Substitutions in a nanobody modelled against a DUF5655 domain-containing protein

The target is a DUF5655 domain-containing protein from a Flavobacteriales bacterium.

Target sequence: MALVDDWPDVRWEFASGSFMAKVPTTFLRVRPRSRDVQVTFMLDRVVDEFPVTEHIQQSARRVAHAVHVDDPAQVDGQLLNWLREAHALCRR

Starting nanobody (VHH), numbered sequentially along the chain: DVQLQASGGGSVQAGGSLRLSCVASQNISSFLYMGWYRQVPGSQRERVALIFSKLTAYAGSVEGRFTISRDNAKNSIYLQMNNLKPEDSAVYYCRARARGDYWGQGTQVTVSS

Folding the sequences together gives this model.
Amino acid sequence: MALVDDWPDVRWEFASGSFMAKVPTTFLRVRPRSRDVQVTFMLDRVVDEFPVTEHIQQSARRVAHAVHVDDPAQVDGQLLNWLREAHALCRR
Amino acid sequence: DVQLQASGGGSVQAGGSLRLSCVASQNISSFLYMGWYRQVPGSQRERVALIFSKLTAYAGSVEGRFTISRDNAKNSIYLQMNNLKPEDSAVYYCRARARGDYWGQGTQVTVSS
């Protein structure tokens, strides 16, 4: 079941090797790679805890965070909660 | 070594539906990701849909019309294609990324106006 697809106003694009979900700004980027899937999401705060491996301040109120998924179980409740937070943020 | 068998293609009029299936020779629950691609002669293979764990993603051109799904018990993924357009005519390939990169042989979809 595709949880993000059920969320309001989600539009998908593919560009530059990545699938991007927008509402209308990008809140989630999915980049399939050879050894993992890089999942990037936008928050208005810094999350500096496992499994986040990096974060980049993109503007005063937007911080991009990356998680590298190499096991399907890593798409868990914590990650989904961050994606929900990102969705709510980027809809405003 | 993973073998993928795609099926379910065929001819349909515009506005119609088809469901593609892709059966893997091994347990897909541990694969990194799977997806559907399509190719029109003379063009590069383009990505249509991706599934990994609980997440799915789509190309913009098929969003809202196509749905990728997975059945781990049957070692299969599916592509439900609704409201088909002549532009959707292509050979559709399934792909699995596990230890290696594996492709099915493809199934032809032809949408007539």

All structures and outcomes here are computational predictions, with no laboratory measurement behind them.

Candidate 1 introduces p.Ser30Arg and p.Leu32Pro in the binder's CDR1 and p.Arg97Ile in CDR3. Initially, Ser30 has no steady partner, Leu32 lies against target Arg35, Asp36, Val37 and Asp70, and Arg97 hydrogen-bonds to the backbone of target Ser34. With these substitutions, the binder is predicted to grip the target better. The pose shifts: Arg30 forms a salt bridge with target Asp71, binder Pro32 meets target Val37, Asp70 and Pro72, and Ile97 rests on target Pro32, Arg35 and Asp36. Compact nonpolar side chains may fit these surfaces more closely, although this candidate cannot apportion the credit. It becomes the parent, the design on which further substitutions are made.

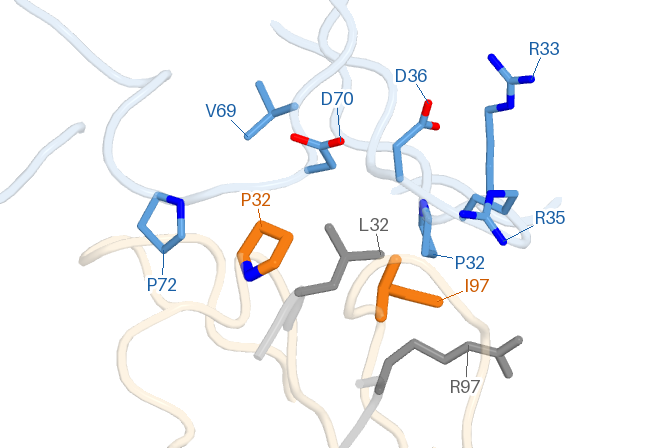
Substitutions p.Leu32Pro and p.Arg97Ile, with old side chains gray, new ones orange, and target residues including Pro32, Arg35, Asp36 and Asp70 blue. The close-ups each come from a single predicted structure, whose polar contacts are dashed; some don't hold up in repeat predictions, and the text doesn't count them.

Candidate 2 carries p.Phe52Leu in CDR2, where the phenylalanine contacts target Val30, Val37, Val39, Val69 and Val75. The substitution likely leaves complex formation about unchanged, and the parent stays. Leu52 still reaches target Val30, Val37 and Val75, suggesting that a smaller hydrophobic side chain covers enough of this valine cluster.

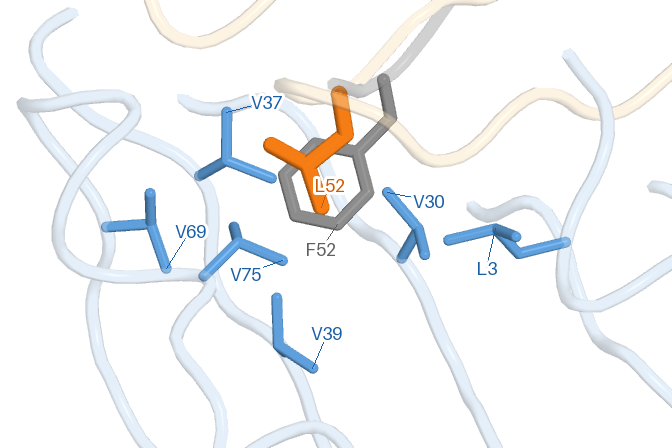
Substitution p.Phe52Leu among target Leu3, Val30, Val37, Val39, Val69 and Val75.

Candidate 3 combines p.Arg99Leu and p.Gly100Glu in CDR3. Arg99 forms a salt bridge with target Asp70 and a backbone hydrogen bond to target Arg35, while Gly100 grazes target Ser34 and Arg35. Computationally, this binder binds far less favorably than the parent. No reliable pose emerges, so new contacts cannot be assigned. Removing a positive charge and adding a negative one near an acidic target loop is a plausible cause.

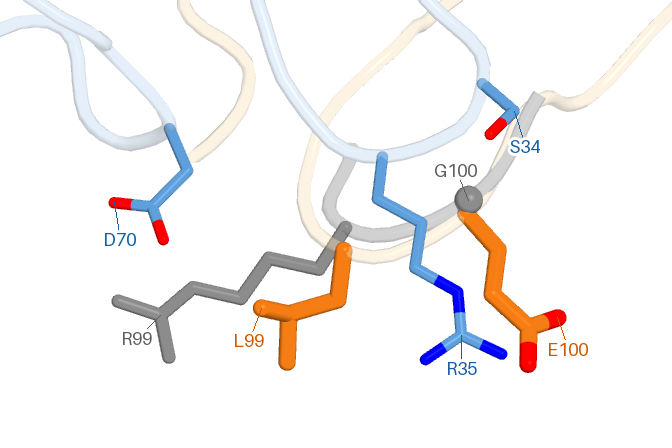
Substitutions p.Arg99Leu and p.Gly100Glu with target Ser34, Arg35 and Asp70.

Candidate 4 makes p.Tyr33Val, p.Ser53Arg and p.Arg99Ala, one in each CDR. Tyr33 lies against target Pro32 and Val37, Ser53 touches target Val75, and Arg99 pairs with target Asp70. The binder is predicted to be looser than the parent. Val33 keeps only target Pro32, Arg53 reaches target Ala2 and the backbone of target Met1, and Ala99 loses the salt bridge. Binder Phe52 also leaves target Val37 and Val39, so thinner hydrophobic packing and the missing charge pair may both contribute.

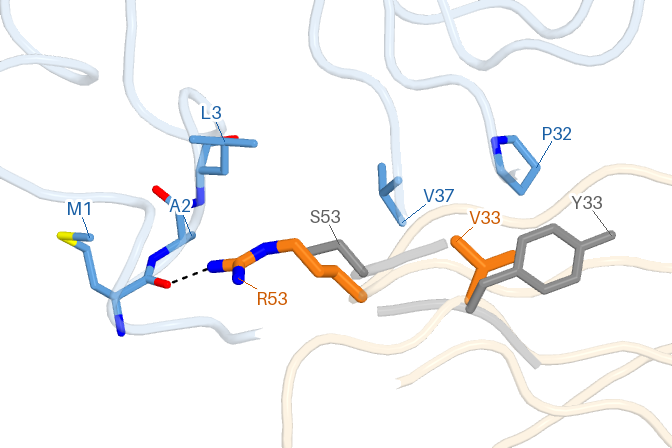
Substitutions p.Ser53Arg and p.Tyr33Val with target Met1, Ala2, Pro32 and Val37, the parent overlaid on the new pose.

Candidate 5 is the reversion p.Ile97Arg, replacing the isoleucine that rests on target Pro32, Arg35 and Asp36. Carrying it, the binder forms a modelled interaction far weaker than the parent's, with no dependable pose. This single substitution shows that Ile97 matters in the parent. Arginine was accommodated in the starting pose, but in the shifted one its length and charge may be unwelcome beside target Arg35.

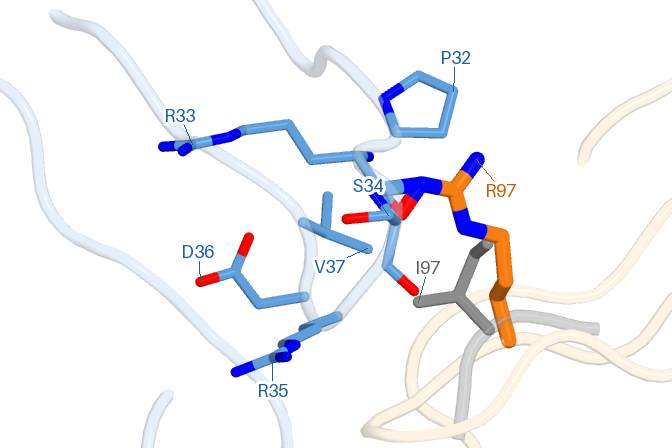
Substitution p.Ile97Arg beside the target segment from Pro32 to Val37.

Candidate 6 joins p.Ser29Tyr and p.Phe31Arg in CDR1 to p.Thr56Gly in CDR2. Ser29 and Phe31 only brush target Pro72, whereas Thr56 hydrogen-bonds to target Asp5. This binder is predicted to fall far short of the parent in binding, and its placement is uncertain. Glycine removes a hydroxyl and may loosen CDR2, but the other substitutions could equally disturb the shape of CDR1.

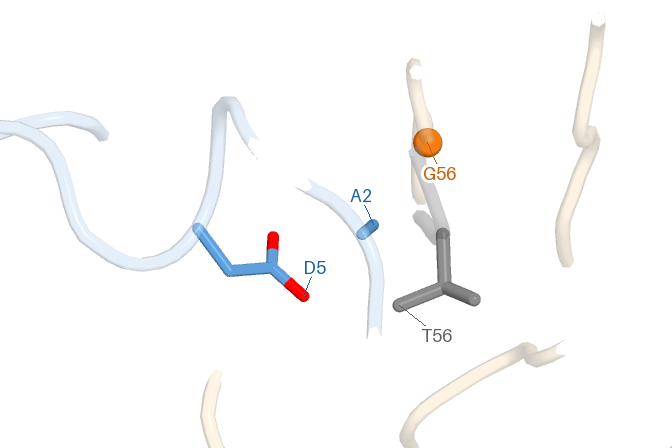
Substitution p.Thr56Gly with target Ala2 and Asp5.

Candidate 7 carries p.Tyr33Phe, removing the hydroxyl from a ring that contacts target Pro32 and Val37. With it, the binder is expected to grip the target about as well as the parent, which is retained. Phe33 keeps both contacts and adds target Phe19, while binder Ile97 loses target Arg35. The hydroxyl appears dispensable in this pose.

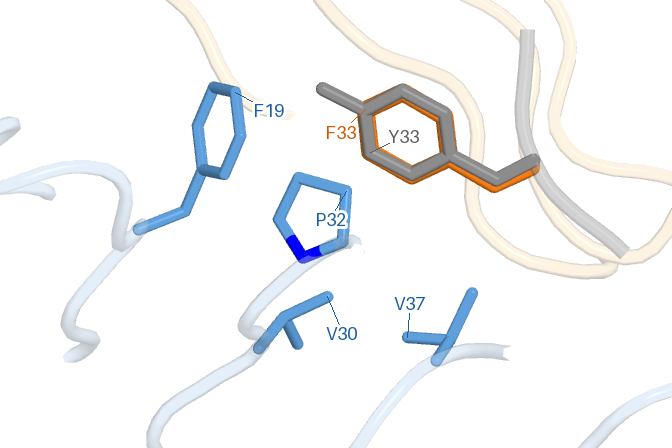
Substitution p.Tyr33Phe with target Phe19, Val30, Pro32 and Val37.

Candidate 8 places p.Gly100Leu in CDR3, where the glycine skims target Ser34 and Arg35. The substitution likely disfavors complex formation. Leu100 makes no more than the same marginal contacts, while binder Arg30 loses its salt bridge and binder Leu55 leaves target Leu3. The added bulk gains no packing of its own and may restrict a backbone shape that glycine permits.

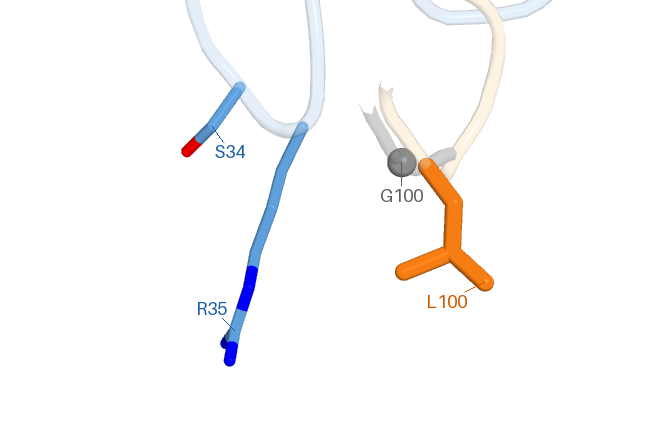
Substitution p.Gly100Leu beside target Ser34 and Arg35.

Candidate 9 pairs p.Tyr33His with p.Ile97Val. Both original residues touch target Pro32, with Tyr33 also reaching target Val37 and Ile97 reaching target Arg35 and Asp36. Computed binding compares very unfavorably with the parent's, and no trustworthy arrangement results. A more polar ring and a shorter aliphatic side chain may together leave target Pro32 poorly covered.

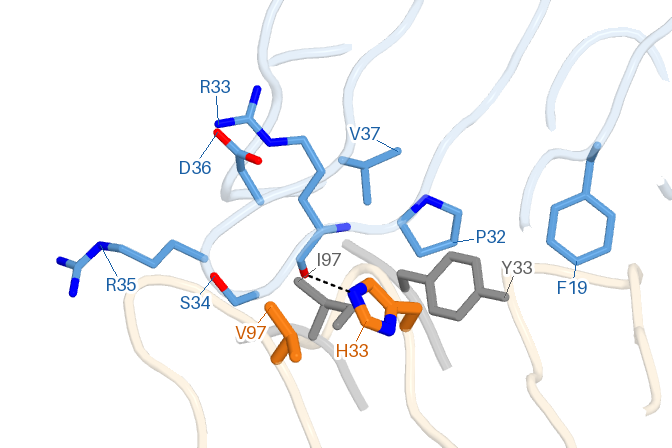
Substitutions p.Ile97Val and p.Tyr33His with target Phe19 and Pro32 through Val37.

Candidate 10 makes p.Ile97Ala and p.Asp101Asn in CDR3. Ile97 sits on the target loop spanning Pro32 to Asp36, and Asp101 shares a backbone hydrogen bond with target Ser34. The modelled binder is far looser than the parent and cannot be placed with confidence. Loss of the isoleucine's nonpolar bulk would fit the earlier results, though removing the charge at position 101 may also matter.

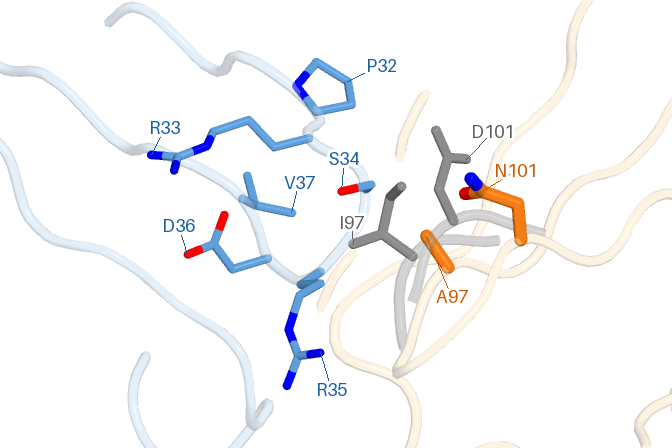
Substitutions p.Ile97Ala and p.Asp101Asn along target Pro32 through Val37.

Candidate 11 combines p.Ile97Arg and p.Arg99Asp, altering both the packing against target Pro32, Arg35 and Asp36 and the salt bridge to target Asp70. The predicted interaction is far weaker than the parent's, with no credible pose. Arg97 alone was enough for a large loss. Asp99 might additionally repel target Asp70, but its share cannot be separated.

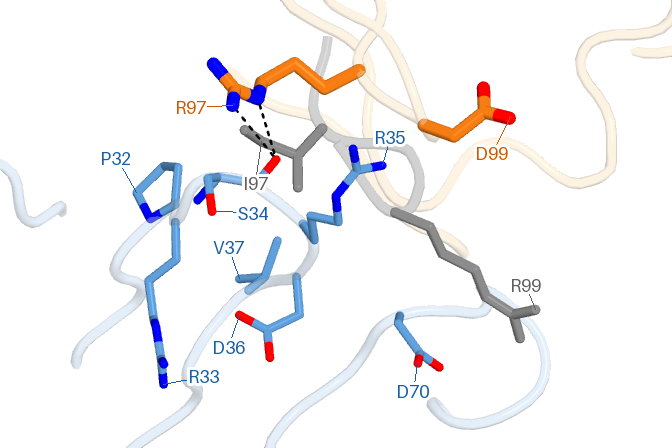
Substitutions p.Ile97Arg and p.Arg99Asp with target Pro32 through Val37 and Asp70.

Candidate 12 couples p.Tyr33Phe with p.Tyr58Val in CDR2. Tyr33 contacts target Pro32 and Val37, and Tyr58 lightly touches target Phe19. This binder outperforms the parent in predicted binding and replaces it. Phe33 again adds target Phe19, and Val58 grazes target Trp12 and Phe14. Binder Arg47 gains target Ala15, binder Pro32 trades target Val37 for Val69 and Asp71, and binder Arg30 loses its salt bridge. Because p.Tyr33Phe alone was neutral, Val58 is implicated, by itself or together with Phe33. Its sparse contacts do not explain the gain.

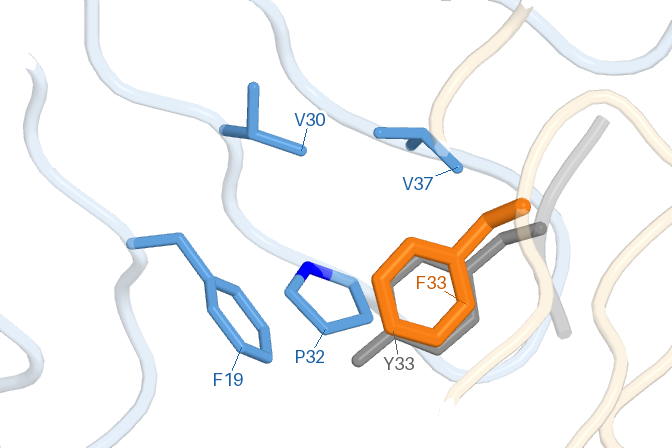
Substitution p.Tyr33Phe among target Phe19, Val30, Pro32 and Val37.

Candidate 13 carries p.Arg30Pro, at a CDR1 position that now only brushes target Pro72. With it, the binder is predicted to grip the target less well. Pro30 sits at the fringe of target Asp70, Asp71 and Pro72, and backbone hydrogen bonds between CDR3 and the target rearrange. Proline may constrain CDR1, or the arginine's charge may help near the target's aspartates even without a steady salt bridge.

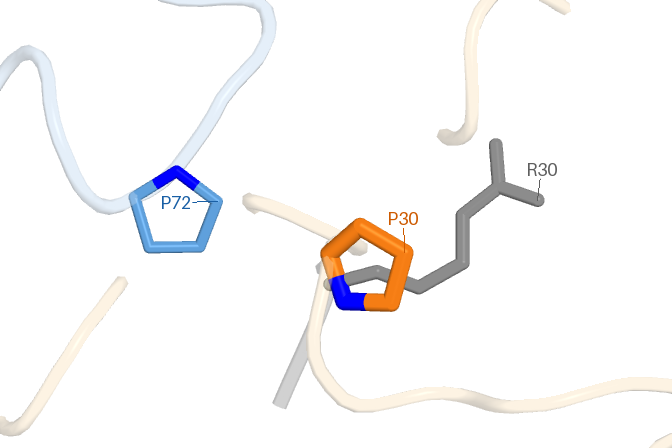
Substitution p.Arg30Pro beside target Pro72.

Candidate 14 restores two starting residues through p.Pro32Leu and p.Phe33Tyr. Binder Pro32 lies along target Val69 through Pro72, and Phe33 contacts target Phe19, Pro32 and Val37. The pair likely disfavors complex formation by a wide margin. The pose shifts, with Leu32 against target Asp36, Val37, Val69 and Asp70, and Tyr33 hydrogen-bonded to the backbone of target Arg33. Binder Ile97 loses target Pro32, and binder Arg47 loses target Ala15 and Phe19. Since the two rings were interchangeable earlier, leucine may drive the displacement, but it is not tested alone.

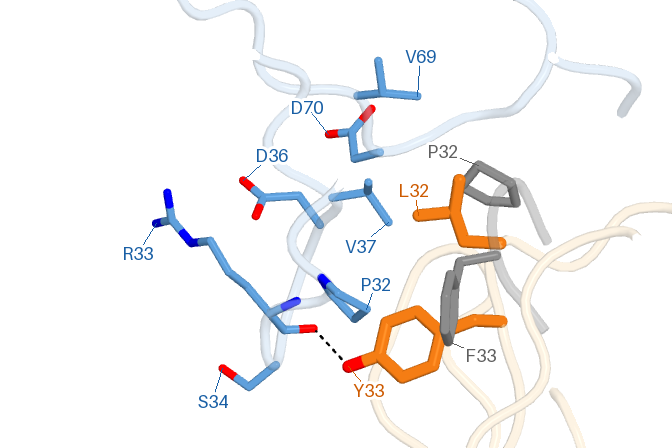
Substitutions p.Pro32Leu and p.Phe33Tyr with target Pro32, Arg33, Asp36, Val37, Val69 and Asp70.

Candidate 15 introduces p.Asp101Thr, where the aspartate touches target Ser34 and bonds to it backbone to backbone. Computationally, this binder binds less favorably than the parent. Thr101 preserves both interactions, so the contacts leave the decline unexplained.

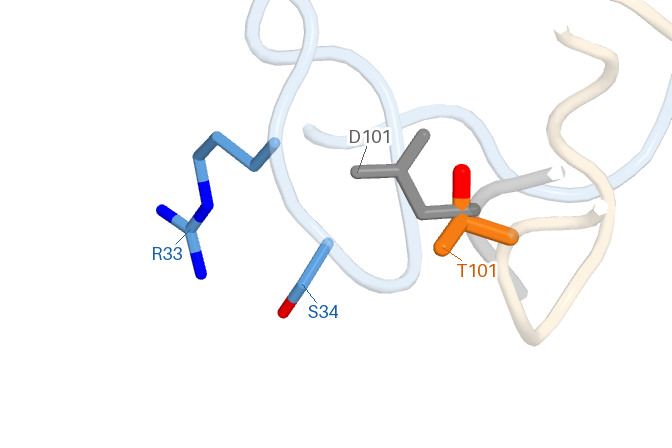
Substitution p.Asp101Thr beside target Arg33 and Ser34.

Candidate 16 carries p.Ser53Val in CDR2, where the serine touches target Val75. The binder is predicted to be tighter than the parent and becomes the new parent. Val53 contacts both target Pro72 and Val75, while binder Pro32 regains target Val37 and leaves target Val69, Asp71 and Pro72. A small branched hydrophobic side chain probably suits this nonpolar patch better than serine or the arginine tried earlier.

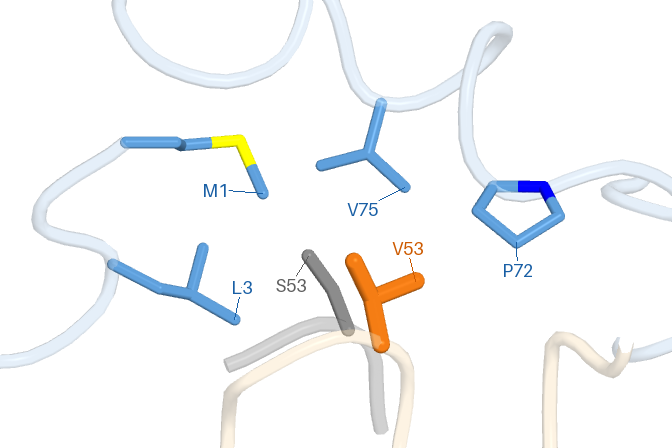
Substitution p.Ser53Val with target Met1, Leu3, Pro72 and Val75.

Candidate 17 combines p.Ser29Glu, p.Leu55Arg and p.Arg95Val across the three CDRs. Ser29 skims target Pro72, Leu55 nestles against target Leu3, Val4 and Trp12, and Arg95 touches target Pro32. The modelled interaction is far weaker than the parent's, and the pose is unresolved. Placing a charge in the hydrophobic site of Leu55 is a plausible cause, although the other substitutions may contribute.

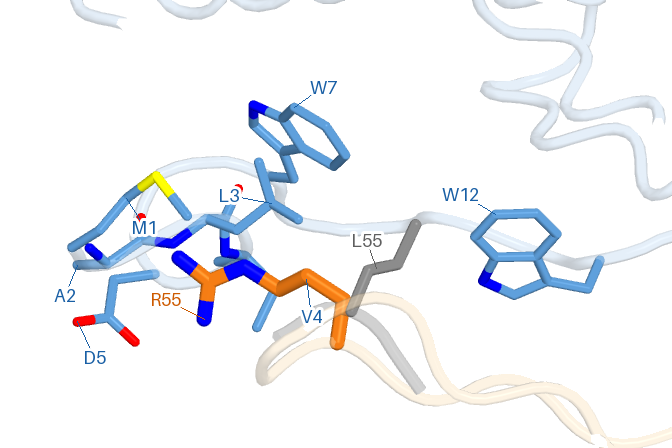
Substitution p.Leu55Arg, overlaid on the parent's pose, with target Met1 through Asp5, Trp7 and Trp12.

Candidate 18 makes p.Arg30Asn and p.Phe31Leu in CDR1 and p.Ala57Leu in CDR2. Arg30 grazes target Asp70 and Pro72, Phe31 grazes the same proline, and Ala57 lies on target Trp12 and Phe14. This binder underperforms the parent in predicted binding. Asn30 and Leu31 remain peripheral, and Leu57 adds target Phe19, but binder Leu50 loses target Phe14 and binder Arg47 loses target Ala15. Crowding by Leu57 and loss of the charge at position 30 are both possible explanations.

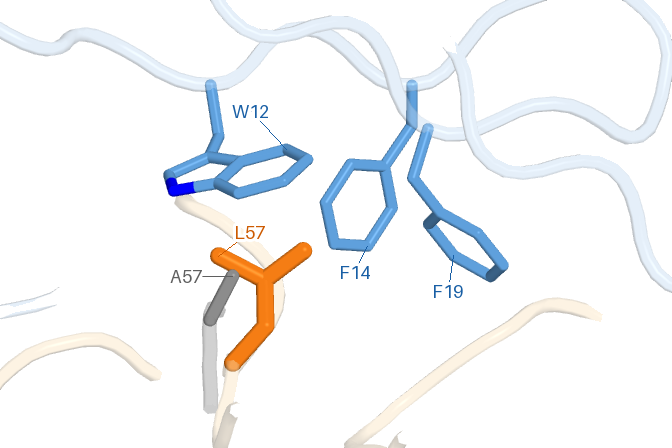
Substitution p.Ala57Leu with target Trp12, Phe14 and Phe19.

The best design overall is candidate 16, which carries p.Ser30Arg, p.Leu32Pro, p.Tyr33Phe, p.Ser53Val, p.Tyr58Val and p.Arg97Ile. It is predicted to bind far better than the starting nanobody, through a confidently modelled interface.

Final sequence: DVQLQASGGGSVQAGGSLRLSCVASQNISRFPFMGWYRQVPGSQRERVALIFVKLTAVAGSVEGRFTISRDNAKNSIYLQMNNLKPEDSAVYYCRAIARGDYWGQGTQVTVSS

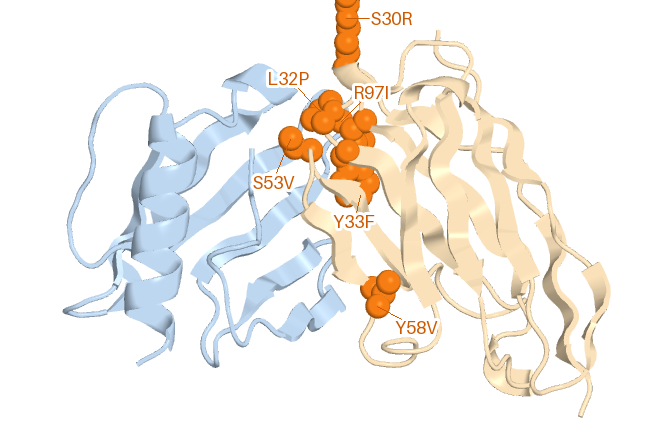
The whole final complex, with the target pale blue, the binder pale orange, and side chains that differ from the start as orange spheres.

Against this target, the predictions favor a largely hydrophobic binding face. Binder position 52 takes phenylalanine or leucine against the target's valine cluster, and position 53 favors valine beside target Pro72 and Val75. Binder Leu55 covers target Leu3, Val4 and Trp12, while binder Arg47, Leu50, Ala57 and Ala59 together cover the aromatic patch of target Trp12, Phe14 and Phe19, although none of these binder positions is varied alone. The favored CDR1 has proline at 32 and an aromatic ring at 33, and with Phe33 present, valine is preferred to tyrosine at CDR2 position 58.

In CDR3, the predictions favor isoleucine at 97 against target Pro32, with glycine at 100 and aspartate at 101 bonding through their backbones to target Ser34. Binder Arg99 supplies the salt bridge to target Asp70, though the evidence for keeping it comes from combined substitutions. The individual substitutions to avoid are arginine at 97, leucine at 100, threonine at 101 and proline at 30. Combinations that shrink Ile97, remove Arg99, put a charge at 53 or 55, or restore Leu32 with Tyr33 are also predicted to weaken binding.